# Side-chain swaps in a minibinder against a Bacillaceae toxin

The target was a toxin from Bacillaceae.

Target sequence: MASKEQVESKLAIIKSCISRGSDYFTFLSNRPDNRQTLHDLGFKLWDAKQIILQLDVSDYYEGPEPNESPNVPAAFANSEMWMFGKEVEGLVTFEVYIKFSFIETAEGPVTCCVSFHKAKEKIVYPFK

Starting minibinder: QRFRKDSARYIRMMIMMDEAEDNGIDEELVEKVESALKTGDDEEIETAFDEAFEAFEAYFEERQ

The two are predicted to dock like this:
């Protein structure tokens, strides 16, 4: 489990990556659960980015955890995963599970939002 | 070299290609990128990356 300071640092990196542009931030909008969630909320990618920009330490759930996804090339398999949750209001309201992967590059970190979908189980927030 | 395997642009392309393959999307485009990488020619790689990013970004609706 991370400290509050570690969570704040990771959130700053995520938000910086969004600000730096598409070379530094990727959202996997075509994964079925992510696509369904965006559709259910009536969200475009911009709306999901606004939710991410509003995340704070109290939204933290879990991480760092090793990346077990088969969708990341083997050379980058040791990237770490960080998980958040947030009550999100769109066309409907529900708790959204949000997961990020971080990869270091020559130009700094790249952040990938790998999950942005309706929570399948209740999320427990250690800093809320 | 702009297309070093540790650059942000290269890594983002690898993430998007892996995602495209998992969704059965645009296999011909993935092959074009892989072929360009094998040439080692920066101009061919840049052209293939630009075409692939444009197609993948339209698919992900990142124009907003």
């Amino acid at each position: 489990m991370a400290s509050k300071e570690q969570v704040e640092s990771k959130l700053a990196i995520i938000k910086s990556c969004i600000s730096r542009g598409s070379d530094y931030f990727t959202f996997l909008s075509n994964r079925p659960d992510n696509r369904q969630t965006l559709h259910d909320l009536g969200f475009k990618l911009w709306d999901a980015k606004q939710i991410i920009l509003q995340l704070d330490v109290s939204d933290y759930y879990e991480g760092p955890e090793p990346n077990e996804s088969p969708n990341v090339p083997a050379a980058f398999a040791n990237s770490e995963m960080w998980m958040f949750g947030k009550e999100v209001e769109g066309l409907v309201t529900f708790e959204v599970y949000i997961k990020f992967s971080f990869i270091e590059t020559a130009e700094g970190p790249v952040t990938c939002c790998v999950s942005f979908h309706k929570a399948k189980e209740k999320i427990v927030y250690p800093f809320k | 070299q702009r297309f070093r395997k540790d650059s942000a642009r290269y890594i983002r392309m690898m993430i998007m290609m892996d995602e495209a393959e998992d969704n059965g999307i645009d296999e011909e485009l993935v092959e074009k990128v892989e072929s360009a990488l094998k040439t080692g020619d920066d101009e061919e790689i840049e052209t293939a990356f630009d075409e692939a990013f444009e197609a993948f970004e339209a698919y992900f609706e990142e124009r907003q």

All structures and binding outcomes described here were computed predictions, not measurements.

## Round 1: isoleucine 15 to tyrosine

With binder isoleucine 15 changed to tyrosine, predicted affinity decreased relative to the starting design, which remained the parent, the best design so far. Ile15, in the first helix, had lightly touched target Thr26, Leu28, Ile103 and Cys112. The variant could not be placed reliably, suggesting that the aromatic ring was too bulky.

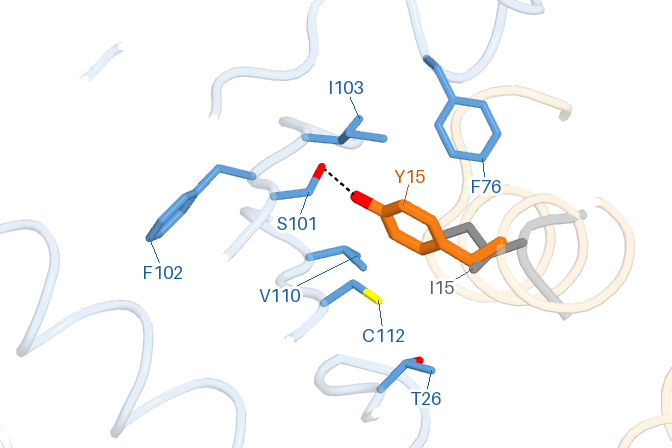
Isoleucine 15 to tyrosine, with the old side chain gray, the new one orange and target residues, including Thr26, Phe76 and Ile103, blue. These views use one predicted model apiece and draw its polar contacts as dashes; only those that persist from model to model count as bonds in the text.

## Round 2: isoleucine 15 to valine

Binding was evaluated for isoleucine 15 to valine, which helped in the prediction. Where isoleucine had made only glancing contacts, Val15 packed against target Pro73 and Phe76, so the smaller branched side chain probably fitted this nonpolar patch better. Binder Arg12 gained a salt bridge to target Asp23 and binder Asn23 a hydrogen bond to target Asn30, while binder Tyr59 and Gln64 lost packing. The swap was kept.

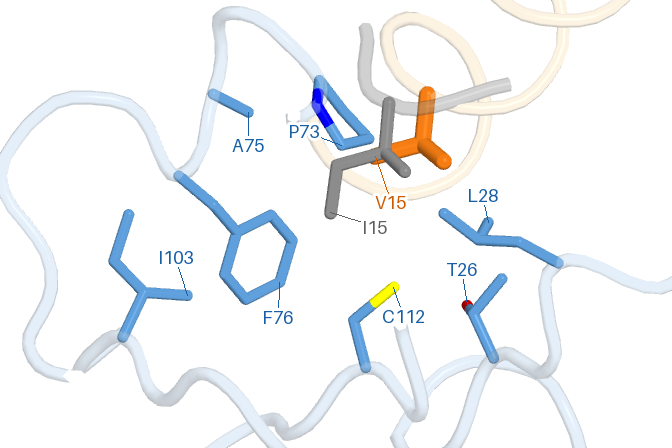
Isoleucine 15 to valine, with target Pro73, Phe76 and Ile103.

## Round 3: aspartate 6 to glutamate, alanine 8 to valine, arginine 63 to lysine

For predicted binding, these three swaps were very harmful and were discarded. In the parent, binder Asp6 and Ala8 made backbone hydrogen bonds to target Ala106 and Glu107, respectively, and Ala8 nestled against target Asp23, Tyr24 and Thr105. Binder Arg63 lay near the like-charged target Arg35. The variant had no dependable binding mode; crowding at position 8 was a possible cause, but was not isolated.

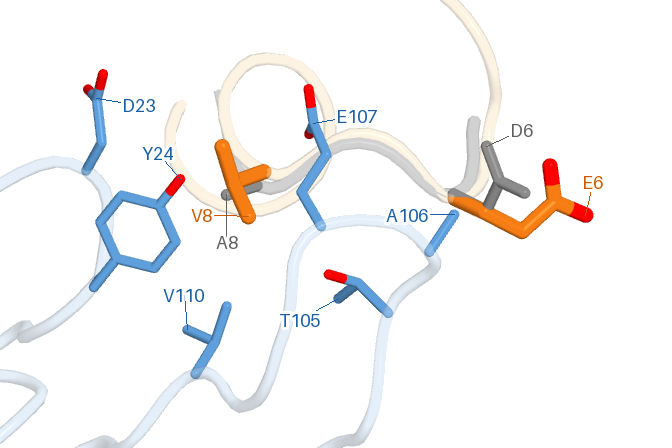
Alanine 8 to valine and aspartate 6 to glutamate, with target Tyr24, Ala106 and Glu107.

## Round 4: aspartate 6 to asparagine

Changing aspartate 6 to asparagine gave tighter predicted binding and a new parent. This loop residue kept its backbone hydrogen bond with target Ala106, so the contacts did not explain the gain. Removing a negative charge near target Glu107 may have helped.

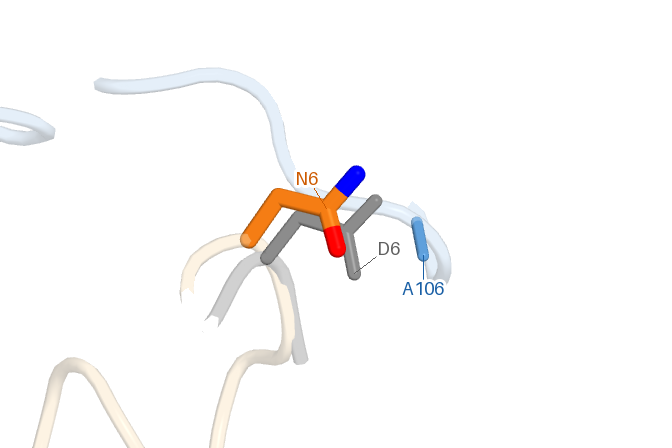
Aspartate 6 to asparagine, with target Ala106.

## Round 5: arginine 12 to lysine, aspartate 18 to glutamate, glutamine 64 to asparagine

The computed verdict on these swaps was a gain, and all three were carried forward. Binder Lys12 still packed against target Ser22 and Asp23, but traded arginine's salt bridge with Asp23 and a hydrogen bond to Ser22 for hydrogen bonds to target Thr26 and the Phe25 backbone. Binder Asp18 had only grazed target Pro73, whereas the longer Glu18 packed against it and hydrogen-bonded to the target Ala74 backbone. Binder residue 64 moved its faint contact from target Ser29 and Arg35 to Leu45. No single swap could be credited.

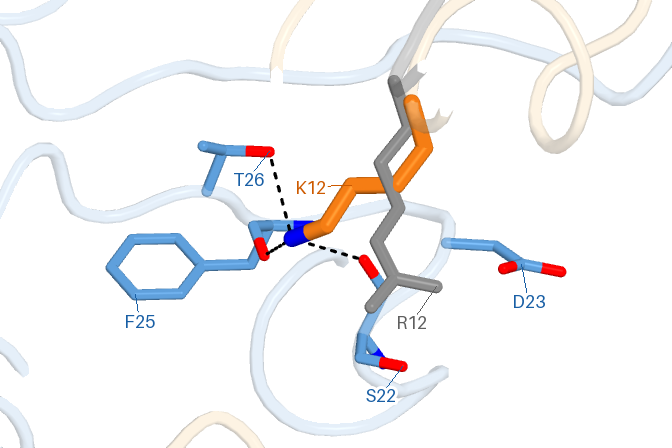
Arginine 12 to lysine, with target Ser22, Asp23, Phe25 and Thr26.

## Round 6: alanine 8 to glycine

With alanine 8 changed to glycine, predicted affinity fell far below the parent's. Binder Ala8 had rested against target Tyr24 and Thr105, and no credible complex emerged without it. Glycine removed the packing methyl group and may also have loosened the first helix. Alanine stayed.

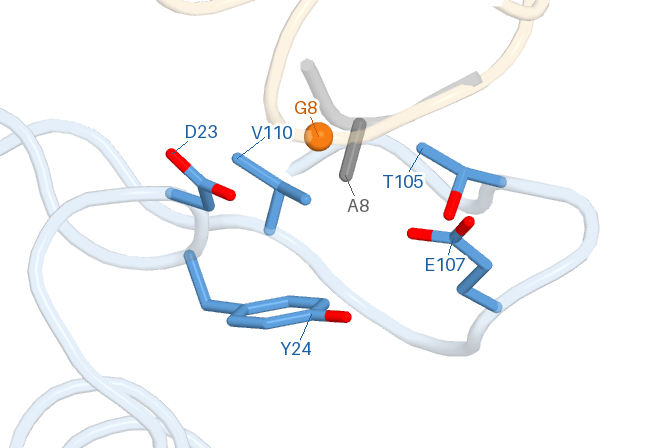
Alanine 8 to glycine, with target Tyr24, Thr105 and Glu107.

## Round 7: alanine 8 to lysine, lysine 12 to serine

This pair badly hurt modelled binding and was dropped. The binder's position became uncertain. Lysine may have been too long for alanine's niche beside target Tyr24, and serine too short to replace the hydrogen bonds from binder Lys12 to target Ser22, Phe25 and Thr26.

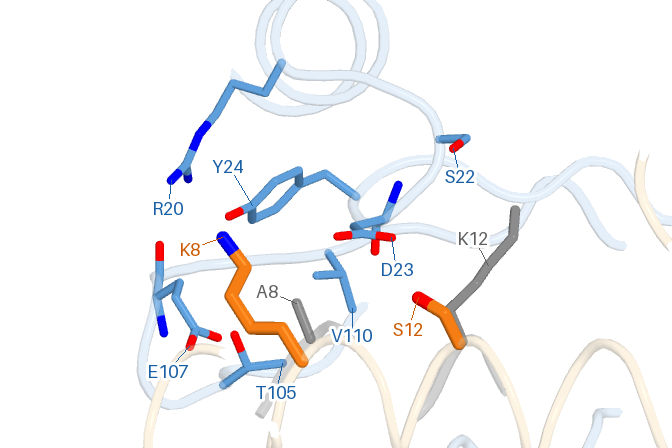
Alanine 8 to lysine and lysine 12 to serine, laid onto the parent's pose, with target Ser22, Asp23 and Tyr24.

## Round 8: phenylalanine 3 to alanine, alanine 8 to proline, asparagine 23 to serine

For predicted binding, this combination was essentially inconsequential, and the parent stood. Binder Pro8 packed against target Asp23, Tyr24, Glu107 and Val110 but, having no amide hydrogen, lacked alanine's backbone bond to Glu107. Binder position 3 made no lasting contact in either form, and Ser23 only brushed target Asn30, against which asparagine had packed. Binder Asn6 lost its backbone bond and Arg9 its salt bridge, while Arg63 gained a hydrogen bond to target Asn30. Gains and losses may have cancelled.

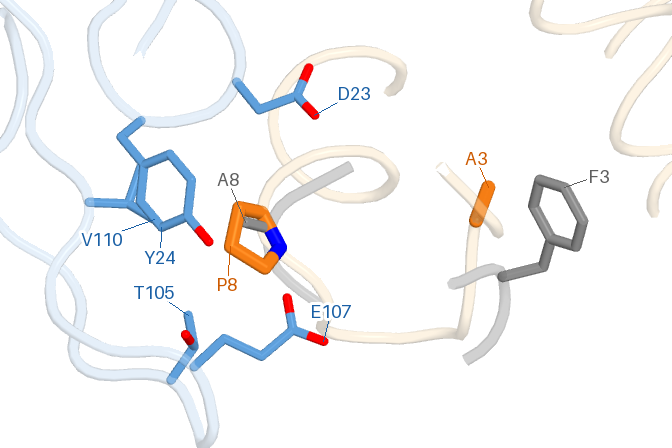
Alanine 8 to proline and phenylalanine 3 to alanine, with target Tyr24, Glu107 and Val110.

## Round 9: alanine 8 to phenylalanine, phenylalanine 60 to leucine

Introducing these swaps gave much looser predicted binding, and neither was kept. No reliable interface was found. A ring at binder position 8 plausibly overfilled the space beside target Tyr24 and Thr105, but replacing binder Phe60, which packed against target Asn30 from the third helix, could also have contributed.

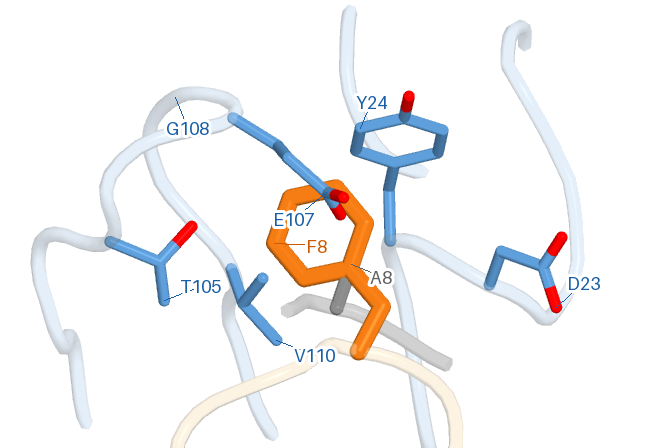
Alanine 8 to phenylalanine, with target Tyr24, Thr105 and Val110.

## Round 10: valine 15 to leucine, glutamate 19 to aspartate

The computed verdict on this pair was a large loss, leaving the parent unchanged. Binder Leu15 retained valine's contacts and added target Thr26 and Cys112. The shorter binder Asp19, however, lost both glutamate's packing against target Leu28 and its salt bridge to target Arg31. Binder Ile11 and Lys12 also lost contacts, suggesting that the helix sat less well despite leucine's extra packing.

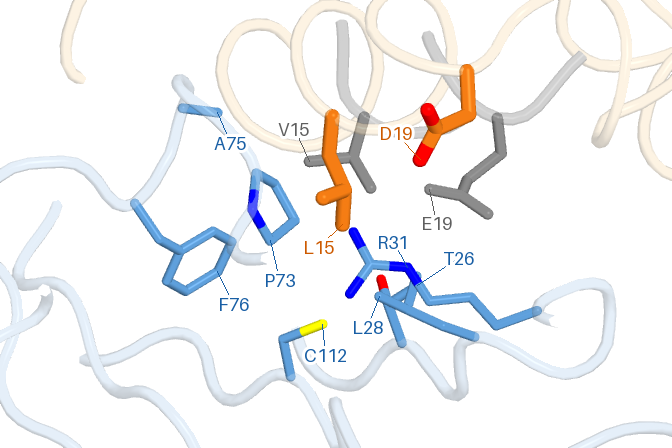
Valine 15 to leucine and glutamate 19 to aspartate, with target Leu28, Arg31, Pro73 and Phe76.

## Round 11: asparagine 6 to leucine

With asparagine 6 changed to leucine, predicted affinity decreased sharply, so asparagine stayed. The backbone bond to target Ala106 survived, but binder Arg9 lost its salt bridge with target Asp23, and binder Ile11 exchanged packing against target Thr105 for Ala75 and Phe76. The harm may therefore have come indirectly, through a shift of the first helix.

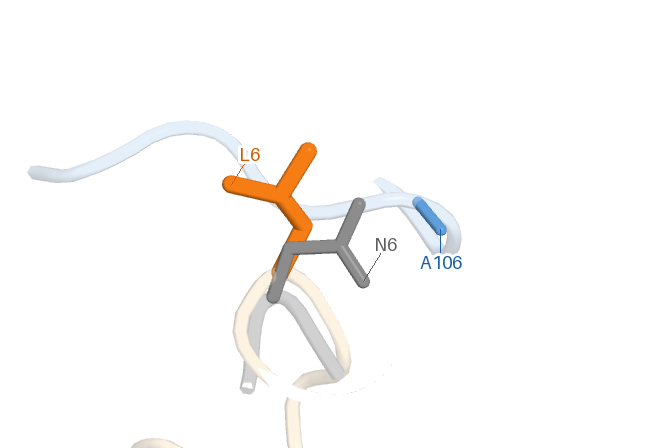
Asparagine 6 to leucine, with target Ala106.

## Round 12: arginine 2 to aspartate, valine 15 to aspartate, glutamate 61 to arginine

Binding was modelled for these swaps, which hurt it severely and were rejected. Binder Arg2 had made no consistent contact, and Glu61 had only skimmed target Leu45. The variant lacked a convincing placement, perhaps because a charge replaced valine against the nonpolar target Pro73 and Phe76, although that swap was not tested alone.

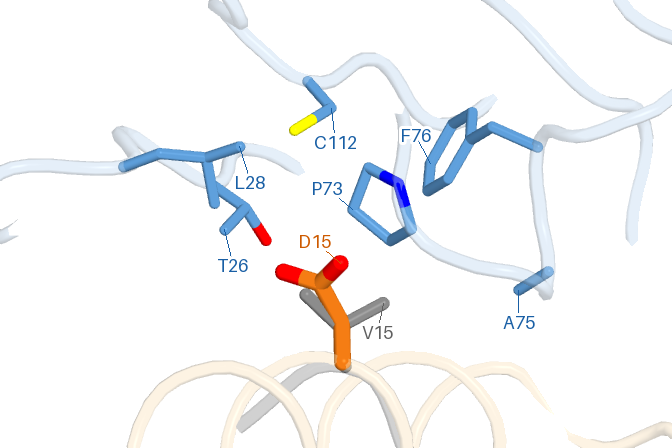
Valine 15 to aspartate, laid onto the parent's pose, with target Leu28, Pro73 and Phe76.

## Round 13: glutamate 19 to aspartate, arginine 63 to glutamine, asparagine 64 to phenylalanine

For predicted binding, this set was harmful and was not retained. Binder Asp19 gave up target Leu28 and Arg31 for packing and a hydrogen bond with target Asn30. In the binder's previously little-engaged tail, Gln63 grazed target Asn30 and Arg35, and Phe64 packed against target Ser29 and Leu38. These additions apparently did not offset what was lost.

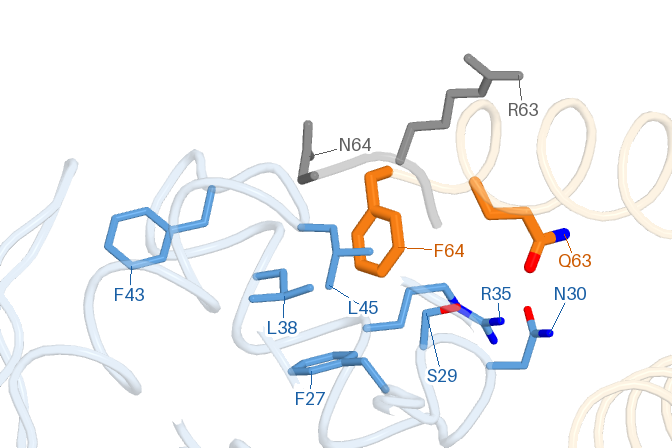
Asparagine 64 to phenylalanine and arginine 63 to glutamine, with the old binder laid onto the new pose beside target Ser29, Arg35 and Leu38.

## Round 14: isoleucine 11 to arginine, glutamate 19 to aspartate, arginine 63 to tyrosine

Introducing these swaps gave far looser predicted binding, and the parent stood. The complex was too uncertain to assign new contacts. Binder Ile11 had packed against target Ile103 and Thr105, a surface probably ill suited to a charge, while binder Arg63 had no regular partner. Shortening binder Glu19 could also have contributed.

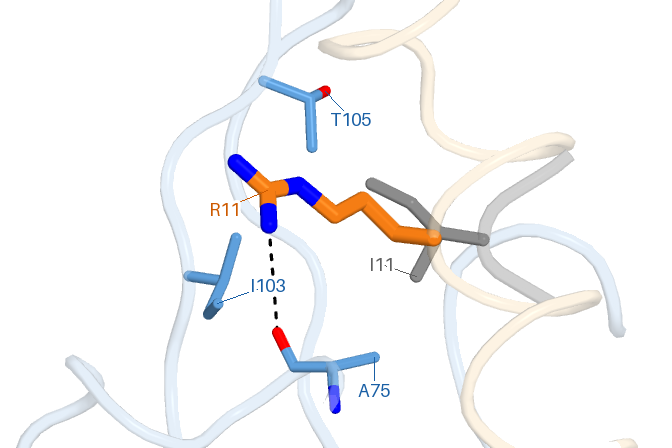
Isoleucine 11 to arginine, with target Ala75, Ile103 and Thr105.

## Round 15: isoleucine 11 to glutamate

The computed verdict on isoleucine 11 to glutamate was a large loss, and isoleucine stayed. This swap alone left the binder without a trustworthy position, supporting the inference that target Ile103 and Thr105 needed a nonpolar partner.

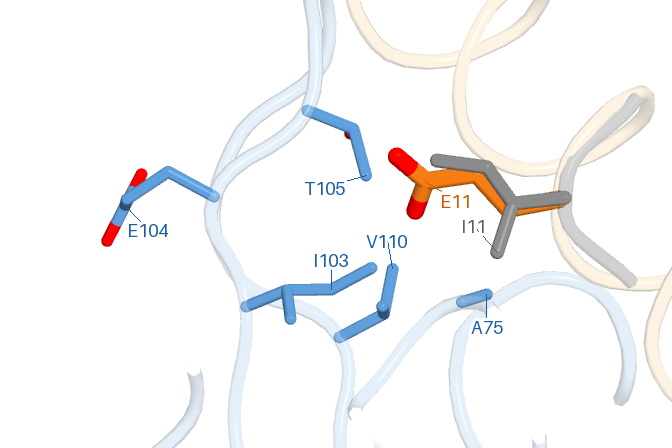
Isoleucine 11 to glutamate, laid onto the parent's pose, with target Ile103, Glu104 and Thr105.

## Round 16: glutamate 18 to tryptophan

With glutamate 18 changed to tryptophan, predicted affinity dropped steeply, and the swap was discarded. Binder Glu18 had packed against target Pro73 and hydrogen-bonded to the Ala74 backbone. The variant found no clear fit, possibly because the large indole crowded this target loop and could not reproduce the bond.

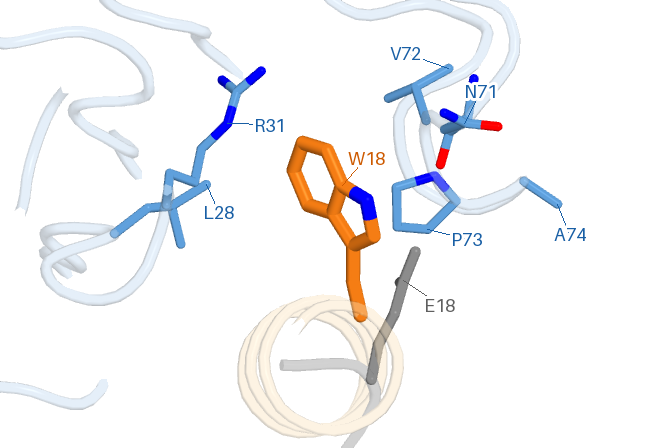
Glutamate 18 to tryptophan, with target Val72, Pro73 and Ala74.

## Round 17: valine 15 to phenylalanine

Binding was modelled for valine 15 to phenylalanine, which hurt it greatly, so valine remained. Its packing against target Pro73 and Phe76 gave way to an ill-defined complex. As with tyrosine, the site appeared too tight for an aromatic ring.

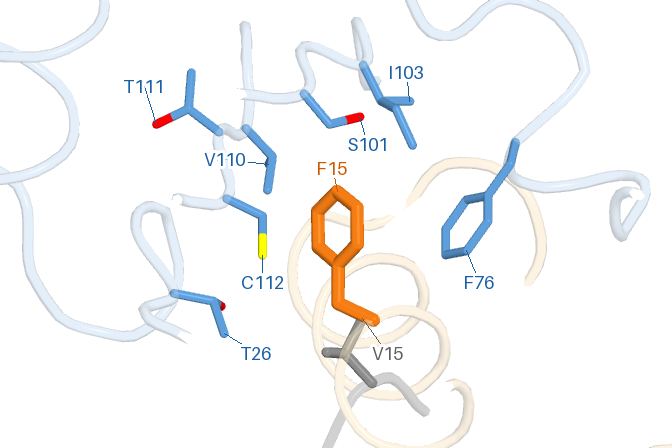
Valine 15 to phenylalanine, with target Thr26, Phe76, Ile103 and Cys112.

## Round 18: glutamate 19 to methionine, alanine 55 to valine

For predicted binding, this pair was beneficial, and both swaps were kept. Binder Met19 gave up the salt bridge to target Arg31 but packed against target Asn30 as well as Leu28. Binder Asp22 gained a hydrogen bond to target Asn30 and binder Asn64 a backbone bond to target Leu45, while binder Arg9 lost its salt bridge and Phe60 its packing. Position 55, in the binder's third helix, had no persistent target contact before or after. Methionine was thus the likelier contributor, although an effect of valine on the fold was not excluded.

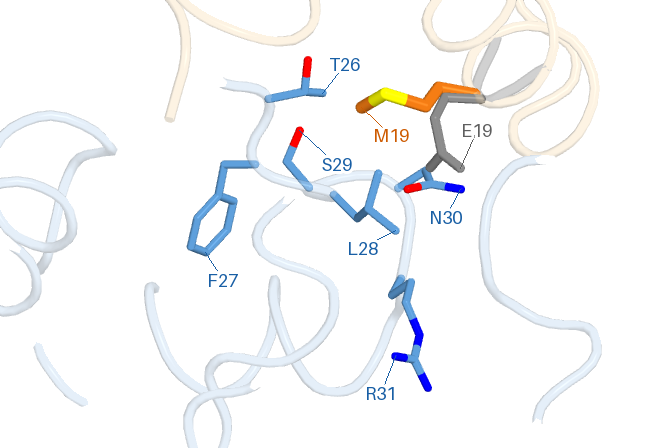
Glutamate 19 to methionine, with target Leu28, Asn30 and Arg31.

## The final design and the target's preferences

The round 18 design was the best overall, with a confidently modelled interface and far better predicted binding than the start. It carried Asn6, Lys12, Val15, Glu18, Met19, Val55 and Asn64.

Final sequence: QRFRKNSARYIKMMVMMEMAEDNGIDEELVEKVESALKTGDDEEIETAFDEAFEVFEAYFEERN

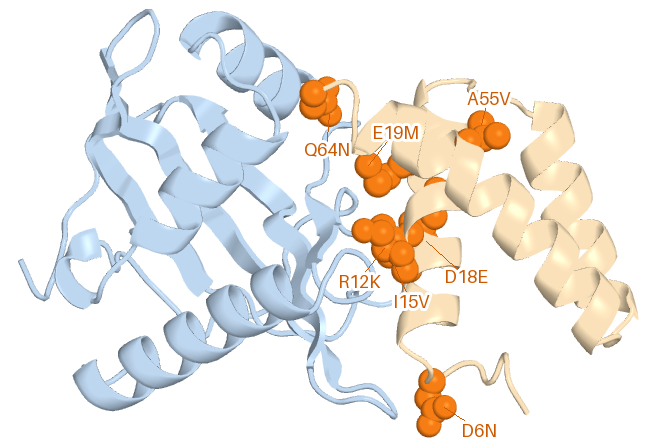
The final complex, with the target pale blue, the binder pale orange and side chains that differ from the start as orange spheres.

The predictions favored an interface carried by the binder's first helix, with closely sized nonpolar side chains: alanine at 8 against target Tyr24, isoleucine at 11 against target Ile103 and Thr105, and valine at 15 against target Pro73 and Phe76. Asparagine was preferred to aspartate or leucine at loop position 6, whose backbone bonded to target Ala106.

Within combined swaps, they favored long polar side chains at binder positions 12 and 18, with lysine reaching target Ser22, Phe25 and Thr26 and glutamate reaching target Ala74. At binder position 19, enough length to pack against target Leu28 seemed more important than charge. Binder Asp22 and Asn23 added support at target Asn30, as did binder Phe60, Glu61 and Asn64 around target Ser29 and Leu45.

The predictions disfavored glycine at binder position 8, glutamate at 11, aromatic rings at 15 and tryptophan at 18. Valine, lysine or phenylalanine at 8, arginine at 11, serine at 12, leucine or aspartate at 15 and aspartate at 19 also fared poorly, but were tried only alongside other swaps.